The target is a DUF695 domain-containing protein, a member of a family named for a domain of unknown function. The sequence used here may cover only one domain.

Target sequence: MGLLDAIFGRTKQVQPNLDALFALPTAALTLEATAQLPPTGVGAVCFRQVEGGPFARLKAEVTTLLGGAEPEEVHDDYGYTWLVVKRQPSQMSELCTDLHAVNSTLEEAGFGPSLLCTTIGLRADDGRRCALVYLYKRGTFYPFAPVDVQRQDRDNALELQVRALVGGDLPIEPDVSRWFPVWGAPGV

The site spans strands, loops and short helical stretches, and mixes aromatic and aliphatic side chains with charged ones. Facing it is a 67-residue minibinder.

Starting design: QLKVDFKNAEEVKQLFLDNKDGFKSDAKNGTPEEAESLASELGITPDEVYFVAMFKVFIFDDEDLEQ

In silico complex, binder last:
């Protein structure tokens, strides 16, 4: 790799754009209408909690922004922290506003380098499950369709179908190797 | 046993860089048996293998990965 390429970043990642989260309500409507895969109303923001941060004050600030509805704090088996936000399935615009506020508050408090992803969950009556995962660092989305968390089994066919259905609504991550399986993500 | 402070981002990055072939970047770290095998080789837990894999995908930028 040439020095100029390394400096001027032809390989640089897409910068975060939290406003992309506002495309999720349209994508959820598309999936409900075309794949019978309605949203659950559950979303979550994943981040690495650093020792010594003022996390309790941050969570209080988030709660205030969410109108007093404290987000559920979940620590996964792998060592990451999730803030879980819930709305009715019919309130996806409100959910995504909440998720945007959580991400923005974390960024403003200096946790931007520790943000991993934001998810919304979808679930069909036939048992199919999917999350739309927002890759904070890249500003893109990918589908994740877990079947069995313990066997680490995912439905790649459903994921590709979802990409095809919402690719006009969402900026989809083109590098499939970054479609990381977020096993155990809340609400999925 | 490998001694890594998982709260230290640079130590996590160095663990990944020293073991790139074991930390696949794709959608799956192989089977659960493969994750357990890598964990055993490194002297860490399978959950810590996943921690590093998630750190790679979501935290490291392309410059971090090109070393």
């Amino acid at each position: 790799m040439g020095l100029l390429d390394a400096i001027f970043g032809r390989t640089k990642q897409v910068q975060p754009n939290l406003d992309a989260l506002f495309a999720l309500p349209t994508a959820a409507l598309t999936l409900e209408a075309t794949a019978q895969l309605p949203p659950t109303g559950v979303g979550a923001v994943c981040f690495r909690q650093v020792e010594g941060g003022p996390f309790a004050r941050l969570k209080a600030e988030v709660t205030t922004l969410l109108g007093g509805a404290e987000p559920e704090e979940v620590h996964d088996d792998y060592g990451y922290t999730w803030l879980v936000v819930k709305r009715q399935p019919s309130q996806m615009s409100e959910l995504c506003t909440d998720l945007h506020a959580v991400n923005s508050t974390l960024e403003e408090a200096g946790f931007g380098p520790s943000l991993l992803c934001t998810t919304i969950g979808l679930r069909a009556d036939d048992g199919r499950r999917c999350a739309l995962v927002y890759l904070y660092k890249r500003g893109t989305f990918y589908p994740f369709a877990p079947v069995d968390v313990q066997r680490q089994d995912r439905d790649n066919a459903l994921e590709l179908q979802v990409r095809a259905l919402v690719g006009g609504d969402l900026p989809i991550e083109p590098d499939v190797s970054r479609w990381f399986p977020v096993w155990g993500a809340p609400g999925v | 046993q490998l001694k890594v402070d998982f709260k230290n981002a640079e130590e996590v990055k160095q663990l990944f860089l020293d073991n790139k072939d074991g930390f696949k970047s794709d959608a799956k770290n192989g089977t659960p048996e493969e994750a357990e095998s890598l964990a055993s080789e490194l002297g860490i837990t399978p959950d810590e293998v996943y921690f590093v894999a998630m750190f790679k995908v979501f935290i490291f930028d392309d410059e971090d990965l090109e070393q």

The binder's third helix makes most of the initial contacts. Its Asp47, Tyr50 and Phe51 lie along target residues Asp77 to Tyr80, while its Met54, Val57, Phe58 and Ile59 cover the area around target Leu116 and Phe180.

All structures and binding outcomes here come from a structure prediction model, not from experiments. Each variant is made from, and compared with, the best design so far, called the template.

## Variant 1: D47N

With D47N, the design is predicted to bind more tightly. Binder Asp47 rests against target Asp77 and Tyr78; asparagine keeps both contacts and adds a hydrogen bond to the Asp77 backbone. The amide probably helps by supplying a donor and removing repulsion between two acids. Binder Pro32 also settles against target Gln152. This variant becomes the template.

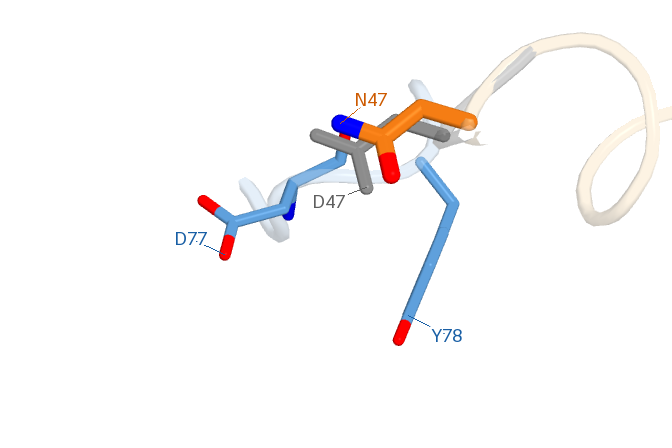
D47N beside target Asp77 and Tyr78, with the old side chain in gray, the new one in orange and target residues in blue. Throughout, dashed lines are the polar contacts of just the one model drawn; the description keeps to bonds found in a majority of the models.

## Variant 2: D26A and F60D

Together, D26A and F60D make the design far less likely to bind, by the model. Binder Asp26 and Phe60 only graze target Ser177 and Lys137, respectively, so their contacts do not explain why the model can no longer place the binder reliably. Neither swap is kept.

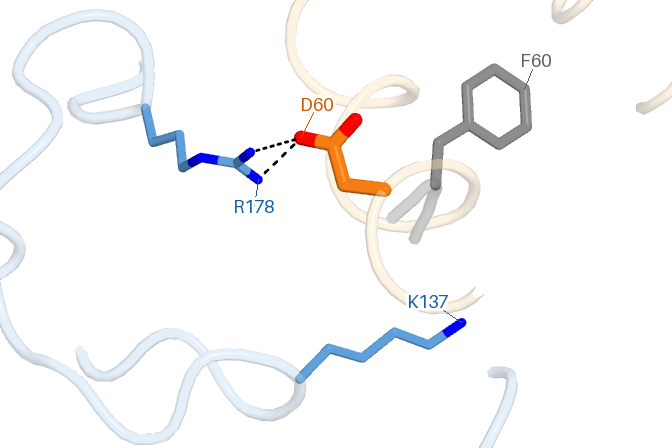
F60D with target Lys137 and Arg178.

## Variant 3: T31E and Y50M

The variant with T31E and Y50M is predicted to bind much more weakly and is set aside. No dependable complex emerges. In the template, binder Thr31 brushes target Gln152 from a loop, while binder Tyr50 leans on target Tyr78. Losing that aromatic pairing is a plausible cause, though neither swap is tested alone.

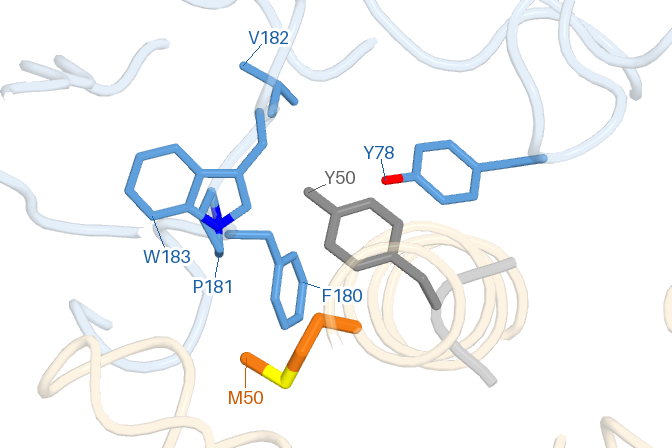
Y50M among target Tyr78, Phe180, Pro181, Val182 and Trp183.

## Variant 4: Y50N and F60L

Combining Y50N with F60L weakens predicted binding sharply, so the template stands. The binder's placement is uncertain. Leucine keeps the lightly engaged binder position 60 hydrophobic, whereas asparagine at position 50 offers target Tyr78 little surface. Suspicion again falls on the missing tyrosine ring.

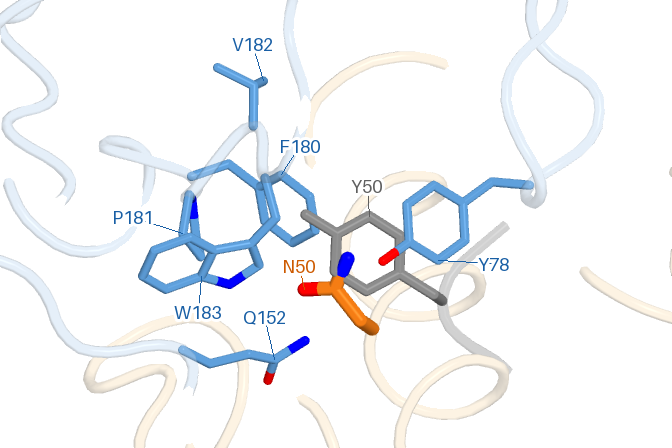
Y50N with target Tyr78, Gln152 and Phe180 through Trp183.

## Variant 5: F51M and F58V

By the model, a binder carrying F51M and F58V is much less likely to bind, and both swaps are dropped. In the template, binder Phe51 lies across target Tyr78, Gly79 and Tyr80. Binder Phe58 occupies a pocket of target Leu116, Cys117, Leu135, Tyr142, Phe180 and Val182. Valine is probably too short to fill it, but no trustworthy structure results, and either lost ring could matter.

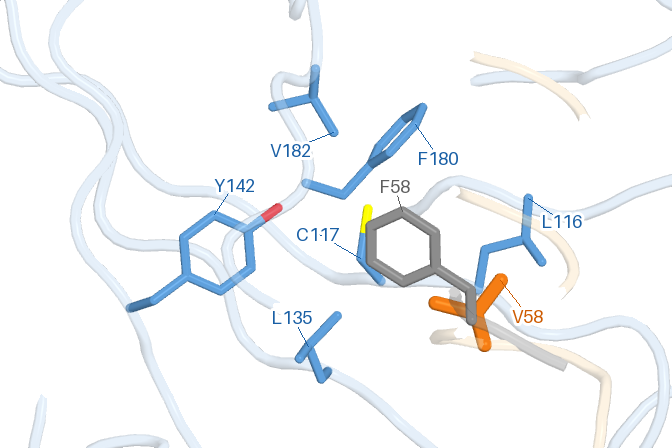
F58V amid target Leu116, Cys117, Leu135, Tyr142, Phe180 and Val182.

## Variant 6: M54L and D64Q

M54L and D64Q give far weaker predicted binding and are not retained. The model settles on no clear arrangement. Binder Asp64 has no lasting contact, but binder Met54 fits between target Tyr80, Leu116 and Phe180. Leucine is also hydrophobic, so if that swap is responsible, its branched shape may fit less well than methionine's flexible chain.

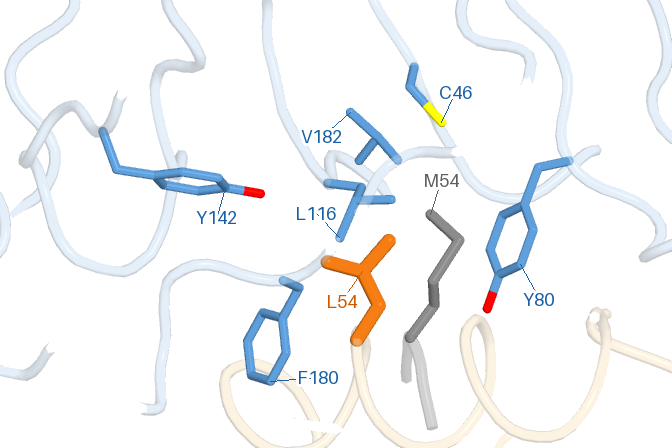
M54L with surrounding target residues, including Tyr80, Leu116 and Phe180.

## Variant 7: M54G and I59Q

With M54G and I59Q, binding is far less likely, by the model, and the template is unchanged. Binder Ile59 normally touches target Leu116 and makes a backbone hydrogen bond with target Lys137. Glutamine makes this position polar, while glycine removes the binder's Met54 side chain and may loosen the helix. Either could explain the lack of a reliable complex.

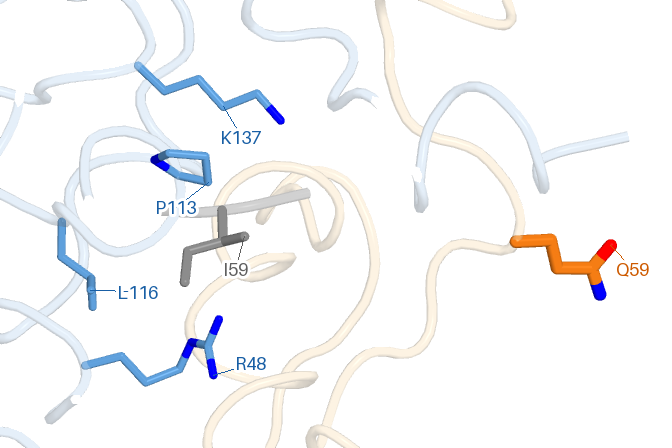
I59Q, laid onto the template's pose, with target Arg48, Pro113, Leu116 and Lys137.

## Variant 8: I59Y and E63D

The pair I59Y and E63D is predicted to weaken binding greatly and is discarded. Binder Glu63, in the fourth helix, makes no consistent contact, which points toward position 59. Tyrosine may be too bulky beside target Leu116, although the binder's position is too uncertain to show this.

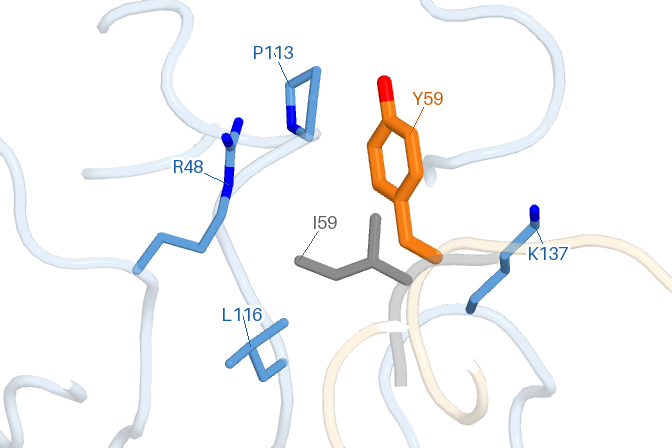
I59Y near target Arg48, Pro113, Leu116 and Lys137.

## Variant 9: V57L and I59Y

V57L with I59Y leaves the design much less likely to bind, by the model, and neither is carried forward. Binder Val57 sits against target Arg178 and Phe180 in the template; the variant has no credible docking geometry. Tyrosine at binder position 59 is the suspect shared with the previous variant, though leucine could add crowding.

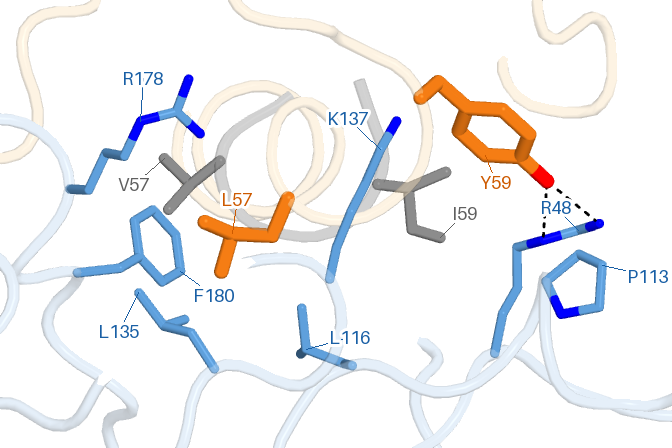
V57L and I59Y with target residues including Leu116, Lys137, Arg178 and Phe180.

## Variant 10: D26Y and F51Y

A design with D26Y and F51Y is predicted to bind more tightly and becomes the template. Binder Tyr26 makes no stable contact. Binder Tyr51 gives up target Tyr78 but stays against Gly79 and Tyr80, keeping the backbone hydrogen bond to the latter. Binder Met54 now reaches target Val182, while binder Asn47 loses its packing against target Asp77. A small shift of the helix may improve the fit, but neither swap can be credited alone.

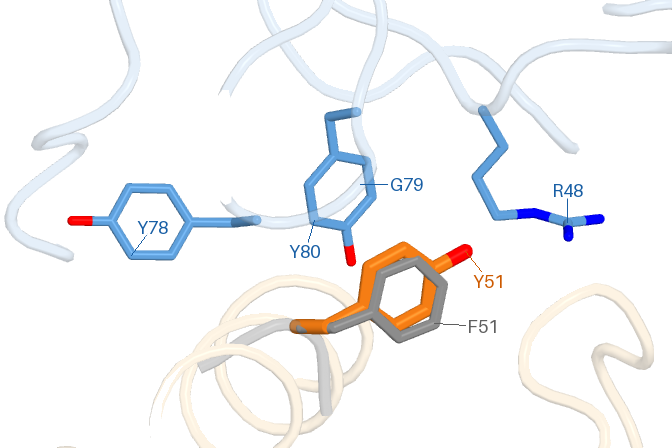
F51Y beside target Arg48, Tyr78, Gly79 and Tyr80.

## Variant 11: K28A and K56Y

Predicted binding is weaker with K28A and K56Y, so both are left out. Neither binder lysine steadily engages the target. The new Ala28 meets target Ser177, and the new Tyr56 skims target Arg178. Binder Val57 gains a backbone hydrogen bond to that arginine, but binder Asp62 loses its salt bridge to it. Binder Met54 also loses target Val182, and binder Ile59 its backbone bond with target Lys137. These losses plausibly outweigh the gains.

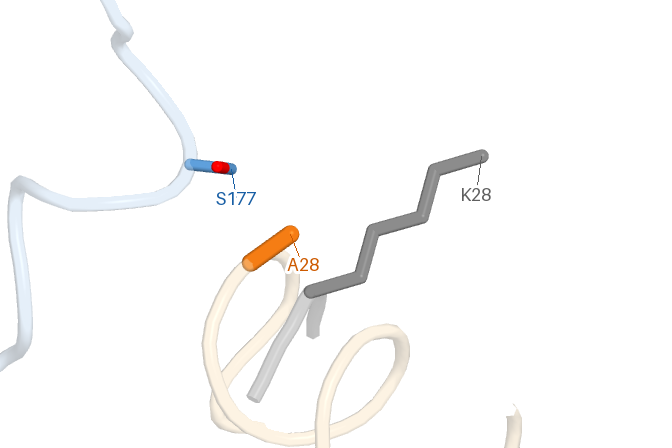
K28A next to target Ser177.

## Variant 12: Y51W and M54D

Y51W and M54D make binding far less likely, by the model, and the template stays. No convincing complex forms. Aspartate would put a charge where binder Met54 nestles among target Tyr80, Leu116, Phe180 and Val182, which is usually costly. Tryptophan may also be too large at binder position 51.

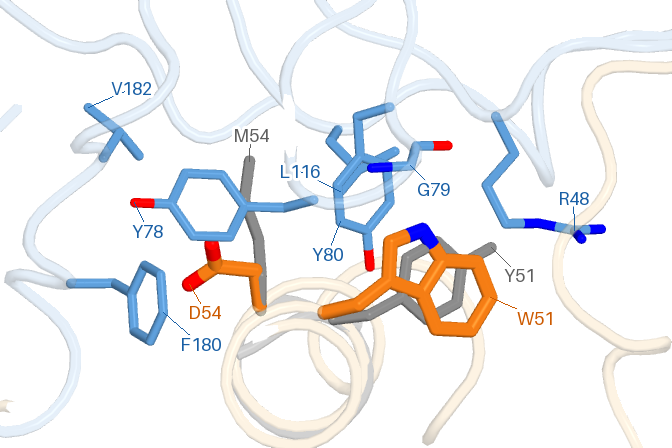
Y51W and M54D, laid onto the template's pose, with target residues including Arg48, Tyr80, Leu116 and Phe180.

## Variant 13: P32E

On its own, P32E yields a design predicted to bind much more weakly, and it is not kept. Binder Pro32, at the start of the second helix, rests on target Gln152; glutamate only grazes target Gln150 and Gln152. That modest change hardly explains so large a drop, so proline's rigidity may also matter.

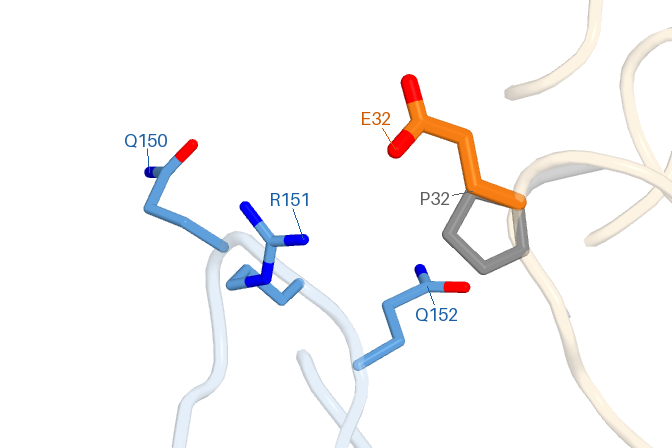
P32E with target Gln150, Arg151 and Gln152.

## Variant 14: K28A

K28A alone leaves the design about as likely to bind, by the model, and the template keeps its lysine. Binder Lys28 has no regular partner, and alanine makes only glancing contact with target Ser177. This suggests that the decline in variant 11 comes from K56Y, alone or in combination.

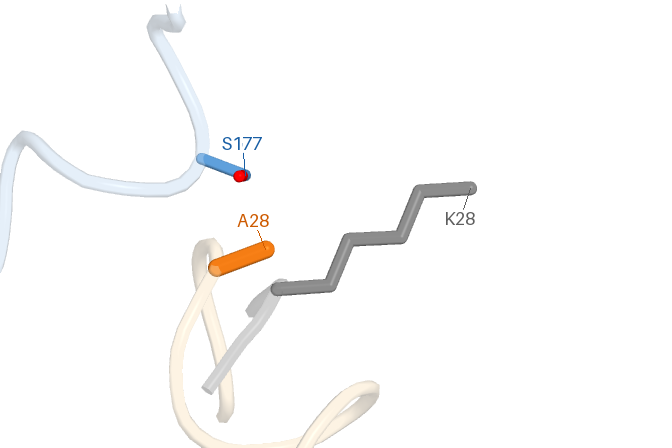
K28A and target Ser177.

## Variant 15: N47E and Y51I

The binder with N47E and Y51I is predicted to bind far more weakly and is rejected. Its Glu47 still meets target Tyr78 but loses the hydrogen bond to target Asp77, and returns a negative charge to that area. Its Ile51 scarcely reaches target Tyr78 and Tyr80. Although binder Lys56 gains a hydrogen bond to target Ser177, binder Met54, Phe55 and Phe58 lose their links to target Val182, Tyr80 and Tyr142, respectively. The helix appears less well seated.

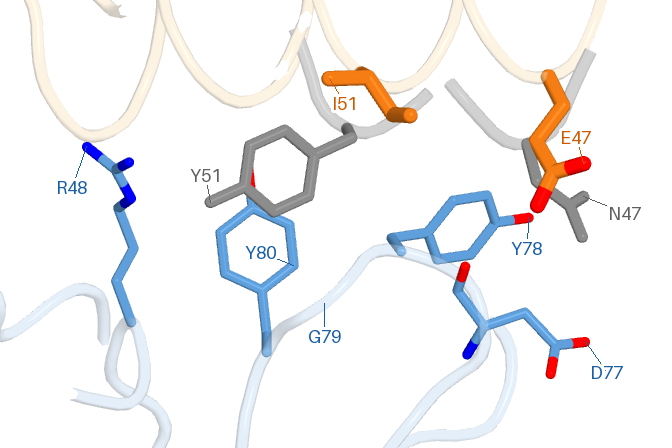
N47E and Y51I with target Arg48 and Asp77 through Tyr80.

## Variant 16: G30E and F60I

With G30E and F60I, the design is more likely to bind, by the model, and both swaps are kept. Binder Gly30 only brushes target Gln152, whereas glutamate lies against target Pro181. Binder position 60 loses its faint touch on target Lys137, and binder Phe6 gains a backbone hydrogen bond to target Arg48. The added contacts may explain the gain, though the swaps are not separated.

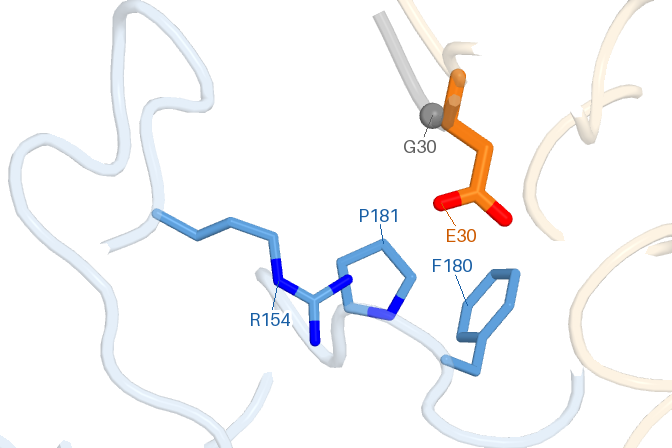
G30E with target Arg154, Phe180 and Pro181.

## The overall best design

Variant 16 ranks highest. It carries D26Y, G30E, D47N, F51Y and F60I, has a confidently modelled interface, and is predicted to bind much more tightly than the start.

Final design: QLKVDFKNAEEVKQLFLDNKDGFKSYAKNETPEEAESLASELGITPNEVYYVAMFKVFIIDDEDLEQ

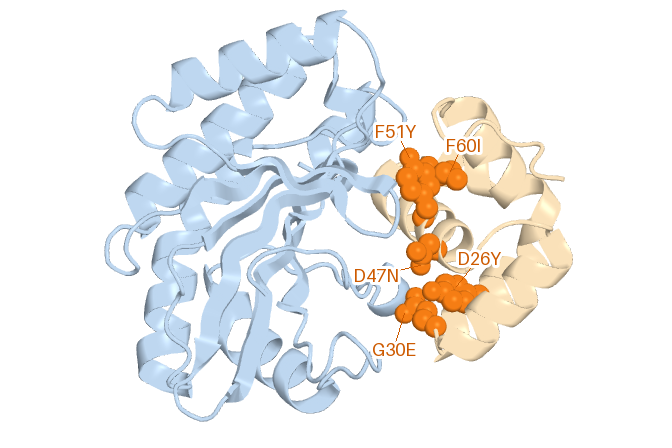
The final complex, with the target in pale blue, the binder in pale orange and side chains that differ from the start as orange spheres.

## What this target wants

The predictions favor a binder helix with a closely fitted hydrophobic face. Binder Phe58 fills the pocket around target Leu116, Leu135 and Phe180, supported by the binder's flexible Met54 and compact Val57 and Ile59. Aromatic rings are favored at binder positions 50 and 51. In the final model, Tyr50 hydrogen-bonds to the target backbone at Pro181 and Trp183, and the binder's Tyr51 to target Arg48.

Around this core, the model prefers a neutral hydrogen-bond donor at binder position 47 and proline at 32. Binder Asp61 pairs with target Lys137, and binder Asp62 with target Arg138 and Arg178, though neither acid is varied.

The predictions argue against acids at binder positions 32, 47 and 54, removing the rings at 50, 51 or 58, shrinking or branching Met54, tyrosine at 56, and bulky or polar residues at 59. Most of these cautions rest on paired swaps, so those for positions 32 and 47 are the firmest.